The binder covers a surface of a DUF3090 domain-containing protein from Micrococcaceae where an exposed strand edge runs beside a partly hydrophobic helix. All structures and outcomes here are computed, and none is measured.

Target sequence: MTATVNEFNWPDRIVIGTIGEPGSRTFYLQARAGSELASIALEKQQAAVVAEMIDEILDQLSTVEGNPFSVPEHTPVELVDNEALEEVDELFRVGSMNLGWDASVAQVVLEAFSLNEEDEETYDPDGPGALMRVRMPVGTARAFAMRTHEIVAAGRPMCANCGYPIDPDGHTCQDENGQ

Starting minibinder, 63 residues: MPLLIRLTKESDGYFFLMIEVDGKRVSTRIKAADSSDEIMRIIRDLFGQLAPELREKVEEMLQ

Computed backbone of the complex, before any changes:
């Protein structure tokens, strides 16, 4: 028997969200497929990096002539998951993550491994779920990355002028020198 | 997979980021204190180091 893998090949939901108060929030990645629901704990920086890496992968794929994978130029807003996390029953805390691209089905593949696994390799052939794998079509991946950026930014200072979070890519509020 | 990106949490607030294309690797570390802007620049630079290999791999996938 090979290692047990918590697979979400066709998730109904894939989201990063938080539980707790501003300044002490815990981040979770949550995936659902029908009655299967899994939640894994991660750091803010892990969420930020995953979102940035997904965007970069998709951006590079979209520059291929003809956009053969139909990568959305803008996030399909109807795919953005703004709902609160469902009941969190932490499966494990993320130690490492792999992000890949499966061109045969045009999907981003995210794999997450438990924190307590040895160094750079995470495996337990008989383990009770040390690995979570989620597949995202390109539209879902764009929406997931966009929402993740928003969730990460929620821990940012609010702009004193407009009351919106200060965005990592920029701020569309009134100019304010010397911030 | 021909493209693999791995992010590993290390002790003391560092994260190890590695990109592998066709067995060739580049890597860097990200500090917990790095801002989102710094993280974005680090990632873009790392992808720039692999741009020829990554582009070649993507084109192969299209055939």
């Amino acid at each position: 028997m090979t290692a047990t893998v918590n697979e979400f090949n066709w998730p109904d939901r894939i989201v990063i969200g938080t539980i707790g108060e501003p300044g002490s929030r815990t981040f979770y990645l949550q995936a659902r497929a029908g009655s299967e629901l899994a939640s894994i704990a991660l750091e803010k920086q892990q969420a930020a990096v995953v979102a940035e890496m997904i965007d970069e992968i998709l951006d590079q794929l979209s520059t291929v002539e003809g956009n053969p994978f139909s990568v959305p130029e803008h996030t399909p807003v109807e795919l953005v998951d703004n709902e609160a996390l469902e009941e969190v029953d932490e499966l494990f805390r993320v130690g490492s993550m792999n992000l890949g691209w499966d061109a045969s089905v045009a999907q981003v593949v995210l794999e997450a491994f438990s924190l307590n696994e040895e160094d750079e390799e995470t495996y337990d052939p008989d383990g009770p779920g040390a690995l979570m794998r989620v597949r995202m079509p390109v539209g879902t991946a764009r929406a997931f990355a966009m929402r993740t950026h928003e969730i990460v930014a929620a821990g940012r200072p609010m702009c004193a002028n407009c009351g919106y979070p200060i965005d990592p890519d920029g701020h569309t509020c009134q100019d304010e020198n010397g911030q | 997979m021909p493209l693999l990106i791995r992010l590993t949490k290390e002790s003391d607030g560092y994260f190890f980021l590695m990109i592998e294309v066709d067995g060739k690797r580049v890597s860097t570390r990200i500090k917990a204190a790095d801002s989102s802007d710094e993280i974005m620049r680090i990632i873009r630079d790392l992808f720039g180091q692999l741009a020829p290999e990554l582009r070649e791999k993507v084109e192969e996938m299209l055939q």

The binder's first strand pairs with that edge, with V-shaped and straight side chains alike projecting away from the backbone: I5, L7 and K9 form backbone hydrogen bonds to target L99, M97 and G95. The binder's helix lies against target V49, M53 and their neighbours. Each candidate is built on the baseline, the best design so far, and compared with it.

Problem: What does S36R/L62K do to the binder's helix contacts?

Solution: The modelled interaction is essentially unchanged. Position 36 trades a hydrogen bond to target R156 for one to target H149. K62 still meets target V64 and P68, though it loses leucine's contact with target F69.

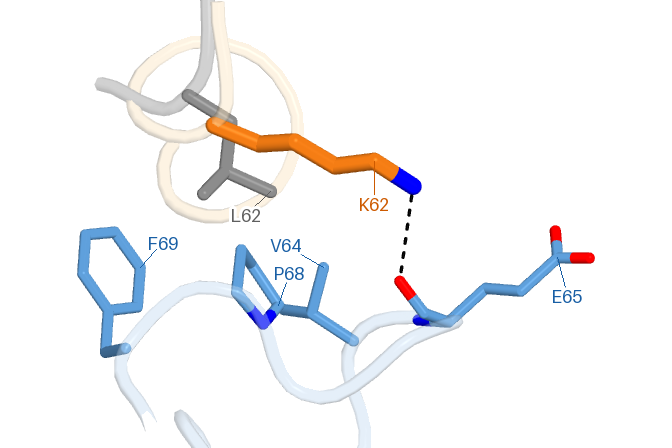
L62K beside target V64, E65, P68 and F69, with the old side chain gray, the new one orange and target residues blue. The close-ups each come from a single predicted structure, whose polar contacts are dashed; the discussion ignores those that don't recur across predictions.

Problem: How does M1G, in the opening loop, fare?

Solution: It ties with the baseline. Neither methionine nor glycine makes steady contact with the target here.

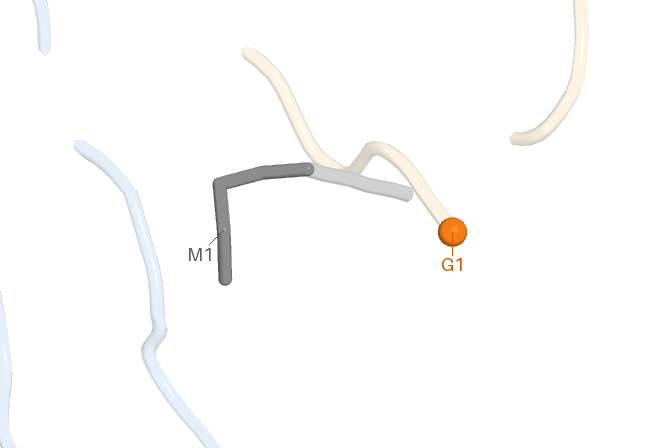
M1G, with the old binder laid onto the new pose and no target residue near enough to draw.

Problem: What follows from I19N/I30T, in the second and third strands?

Solution: The modelled interaction gets weaker. The isoleucines only graze target M53 and V49, and their polar replacements lose even that. Binder I5, F15 and L17 also shed contacts, suggesting that one or both isoleucines support the sheet's fit.

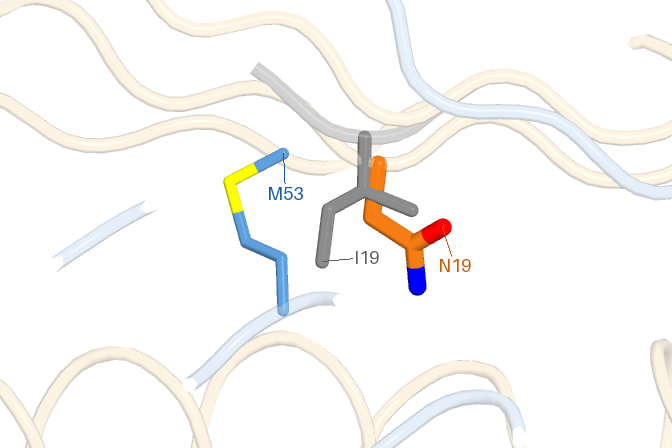
I19N with target M53.

Problem: What about aromatic rings near both ends, with M1Y/L62F?

Solution: This candidate is inferior by the score. Y1 gains target G100 and V109, F62 keeps leucine's partners, and binder L17 leaves target M53. New contacts need not help, and neither replacement can be singled out.

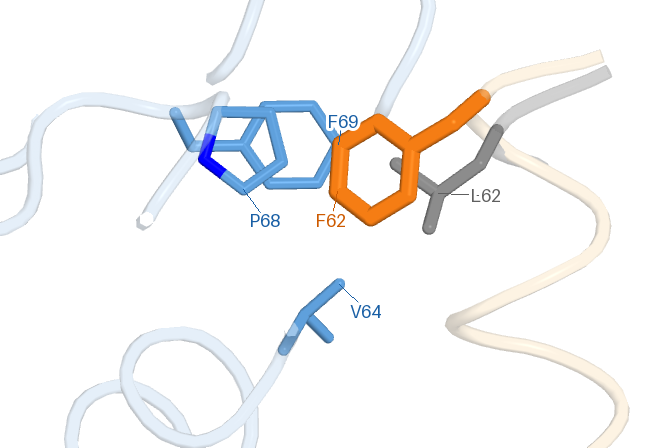
L62F with target V64, P68 and F69.

Problem: How does the first strand respond to L4W?

Solution: The modelled interaction weakens. Both side chains rest on target N98, so the larger ring finds no new partner. The contacts do not explain the decline.

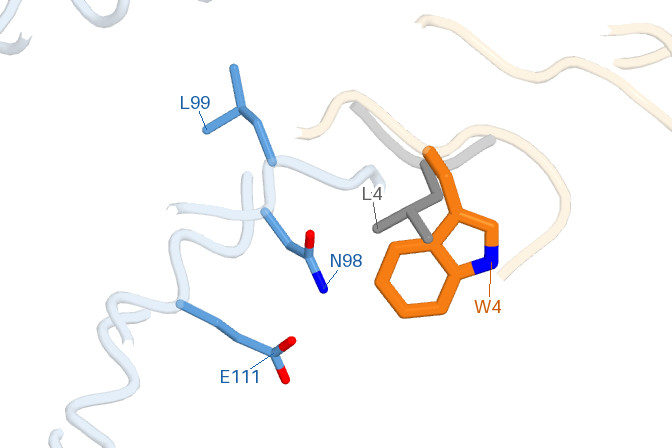
L4W near target N98, L99 and E111.

Problem: Where does T8L/M61R rank?

Solution: By the score, it is inferior. Strand position 8 stays against target S96, while helix position 61 keeps target A103 but loses target W101. A charged arginine may suit this hydrophobic spot poorly, though its effect is not isolated.

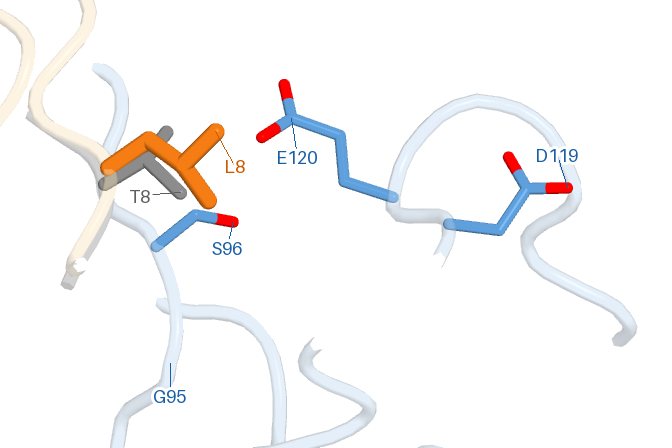
T8L near target G95, S96, D119 and E120.

Problem: What does one added hydroxyl, F47Y, do in the helix?

Solution: The modelled interaction gets far weaker. Phenylalanine lies on target M53 and E56, whereas tyrosine meets target Q60, and binder L17, L54 and V58 lose contacts. The hydroxyl is probably costly to bury, displacing the ring and disturbing its surroundings.

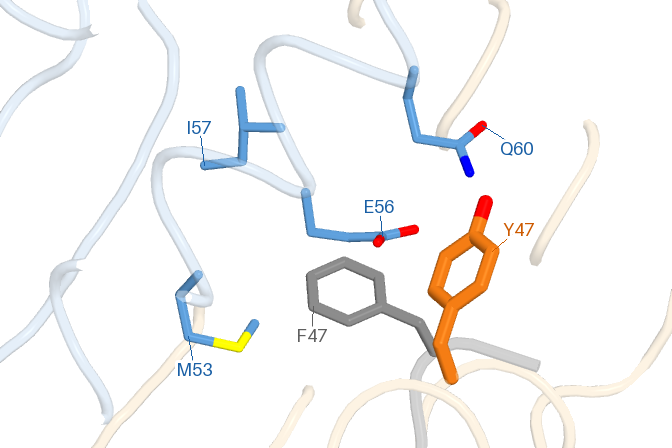
F47Y among target M53, E56, I57 and Q60.

Problem: What comes of shortening two side chains with I5V/M61A?

Solution: The modelled interaction gets far stronger, and this becomes the baseline. V5 keeps target M53 and the backbone bond to target L99 but releases target I57. A61 gives up target W101 and A103. Binder F47 now also reaches target I57 and Q60, so less bulk may let the helix settle better. Either replacement, or both, could be responsible.

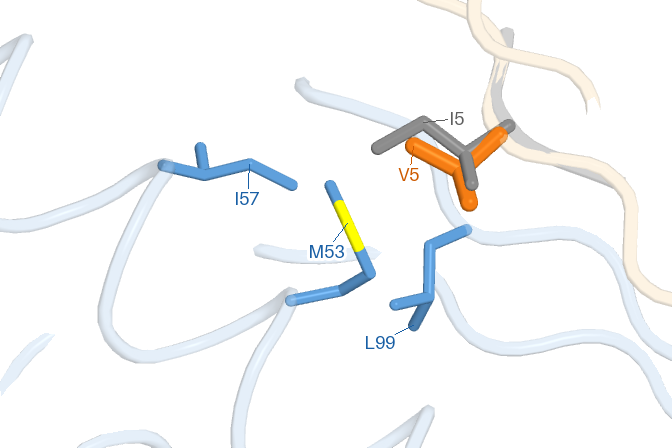
I5V with target M53, I57 and L99.

Problem: How does I43A, on the helix's target-facing side, compare?

Solution: It is superior by the score and is carried forward. Isoleucine touches target V49, E52 and M53, and alanine only the last. However, binder M40 gains target A48, and binder R44 gains target E52 and E56, with a salt bridge to the former. The small side chain plausibly lets its neighbours approach.

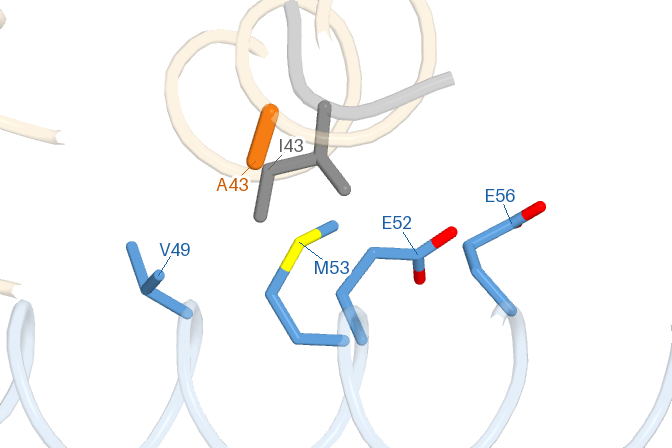
I43A facing target V49, E52, M53 and E56.

Problem: What happens with R55S, farther along the helix?

Solution: The modelled interaction holds steady, so the baseline stays. Arginine lies against target Q60 and T63 and hydrogen-bonds to the latter's backbone. Serine bonds to target Q60 instead, which may compensate.

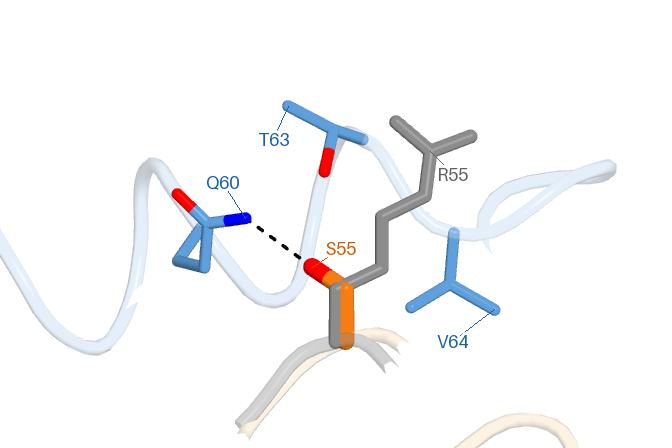
R55S near target Q60, T63 and V64.

Problem: What does L3W/T8N do to the first strand?

Solution: The candidate is level by the score. Position 3 moves from target I57 to target N98, while binder L4 does the reverse, perhaps an even exchange. N8 only brushes target G95 and S96, where threonine rests on the latter.

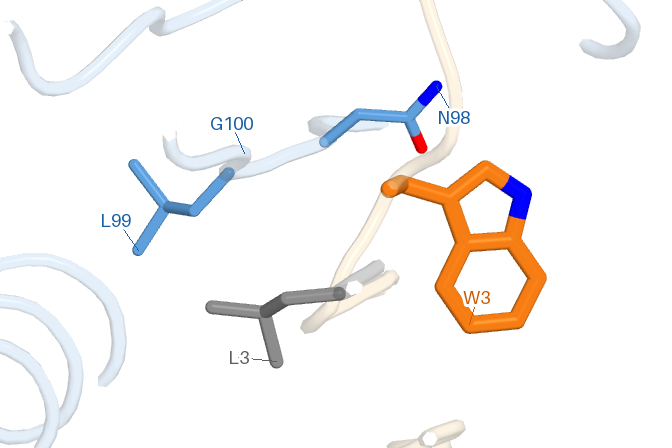
L3W near target N98, L99 and G100, with the old binder laid onto the new pose.

Problem: And T8S by itself?

Solution: There is no appreciable change. Serine only skims target G95 and S96, so threonine's closer packing appears to contribute little.

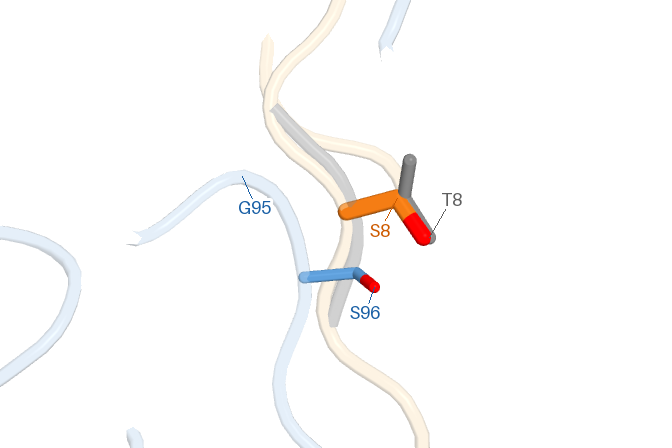
T8S with target G95 and S96.

Problem: What is the effect of removing a strand charge with K9L?

Solution: The modelled interaction stays about as strong. Lysine forms a salt bridge with target E43 but also sits near the positive target R93. Leucine drops both, touches target G95 and L115, and keeps the backbone bond. These effects may cancel.

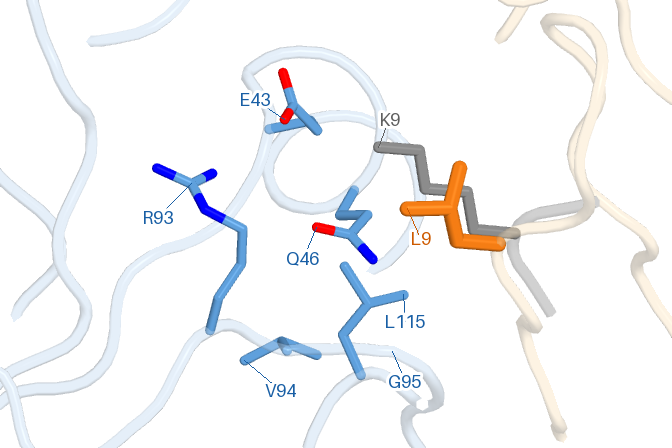
K9L near target E43, R93, G95 and L115.

Problem: How do two valines, L3V/K9V, fare in that strand?

Solution: By the score, they match the baseline. V3 retains target I57, and V9 trades the salt bridge for target G95 and L115 while keeping its backbone bond. Valine's preference for strands may help preserve the pairing.

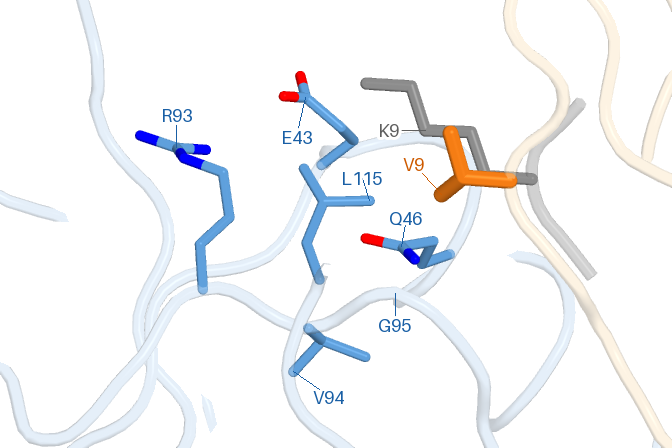
K9V near target E43, R93, G95 and L115.

Problem: What results from M1W/F15H?

Solution: A weaker modelled interaction results. M1, which in this baseline touches target G100 and W101, becomes a tryptophan on target G100 and V109. In the second strand, F15 spans target E43, Q45 and Q46, while histidine hydrogen-bonds to the first and loses the second. Broad packing may be worth more than that bond, but the tryptophan could also be at fault.

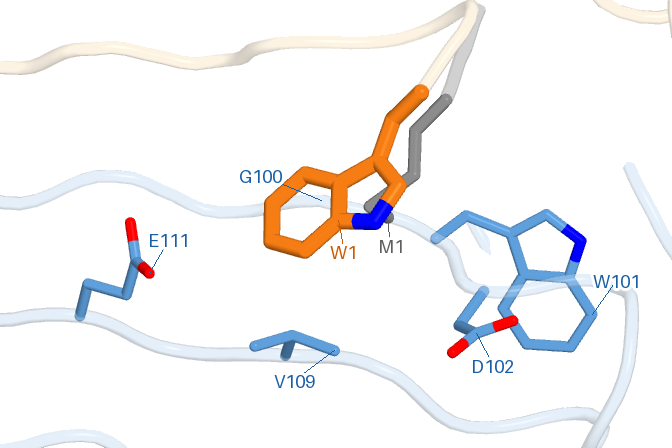
M1W near target G100, W101 and V109.

Problem: What do two glutamates, K9E/F47E, do?

Solution: The candidate is far inferior by the score. E9 faces target E43 with like charge in place of a salt bridge. E47 sits near the negative target E56 and loses target I57 and Q60. The backbone bonds at binder positions 5, 7 and 9 all vanish. Repulsion at either site, or loss of the ring, may unseat the strand.

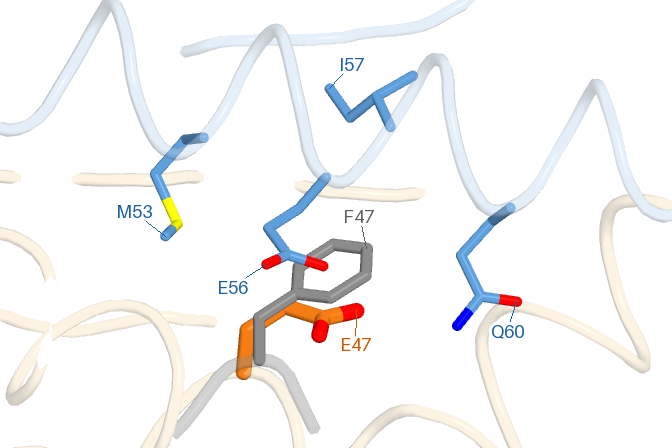
F47E among target M53, E56, I57 and Q60.

Problem: How does a glutamate in the helix, M40E, compare?

Solution: The modelled interaction is much the same, and the replacement is not kept. E40 retains methionine's partners, target A48 and E52. A new hydrogen bond to target H149 may offset the like charge of target E52.

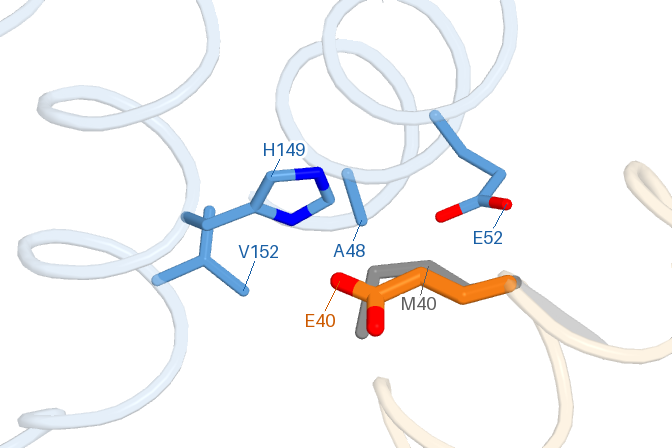
M40E near target A48, E52, H149 and V152.

The best design overall is I5V/I43A/M61A, with a confidently predicted interface and a modelled interaction far stronger than the start's.

Final sequence: MPLLVRLTKESDGYFFLMIEVDGKRVSTRIKAADSSDEIMRIARDLFGQLAPELREKVEEALQ

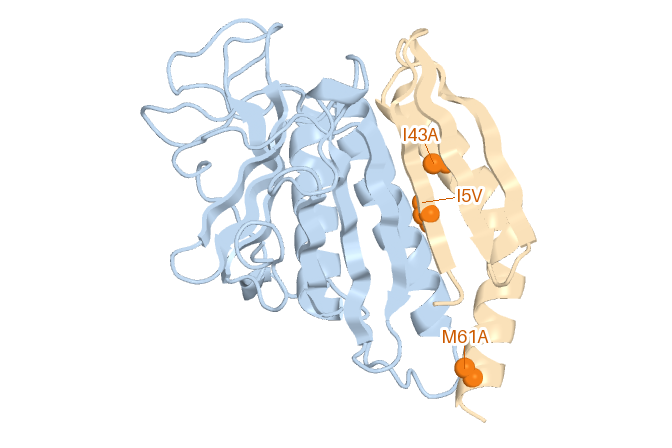
The whole final complex, with the target pale blue, the binder pale orange and side chains that differ from the start as orange spheres.

The predictions favor a binder whose positions 5, 7 and 9 pair through the backbone with target L99, M97 and G95. Side chains at positions 3, 8 and 9 have some freedom, and the lysine's salt bridge is dispensable. On the binder's helix, they favor phenylalanine at 47 against target M53, E56, I57 and Q60, with alanine at 43 and R44 reaching target E52. Valine at 5 and alanine at 61 are favored as a pair. Hydrophobic L7, F15 and L17 cover one end of the target helix, while V58 and L62 cover the other end and the loop beyond.

The predictions argue against tyrosine at 47, tryptophan at 4, polar residues at both 19 and 30, and glutamates at both 9 and 47, where they face the target's acidic E43 and E56.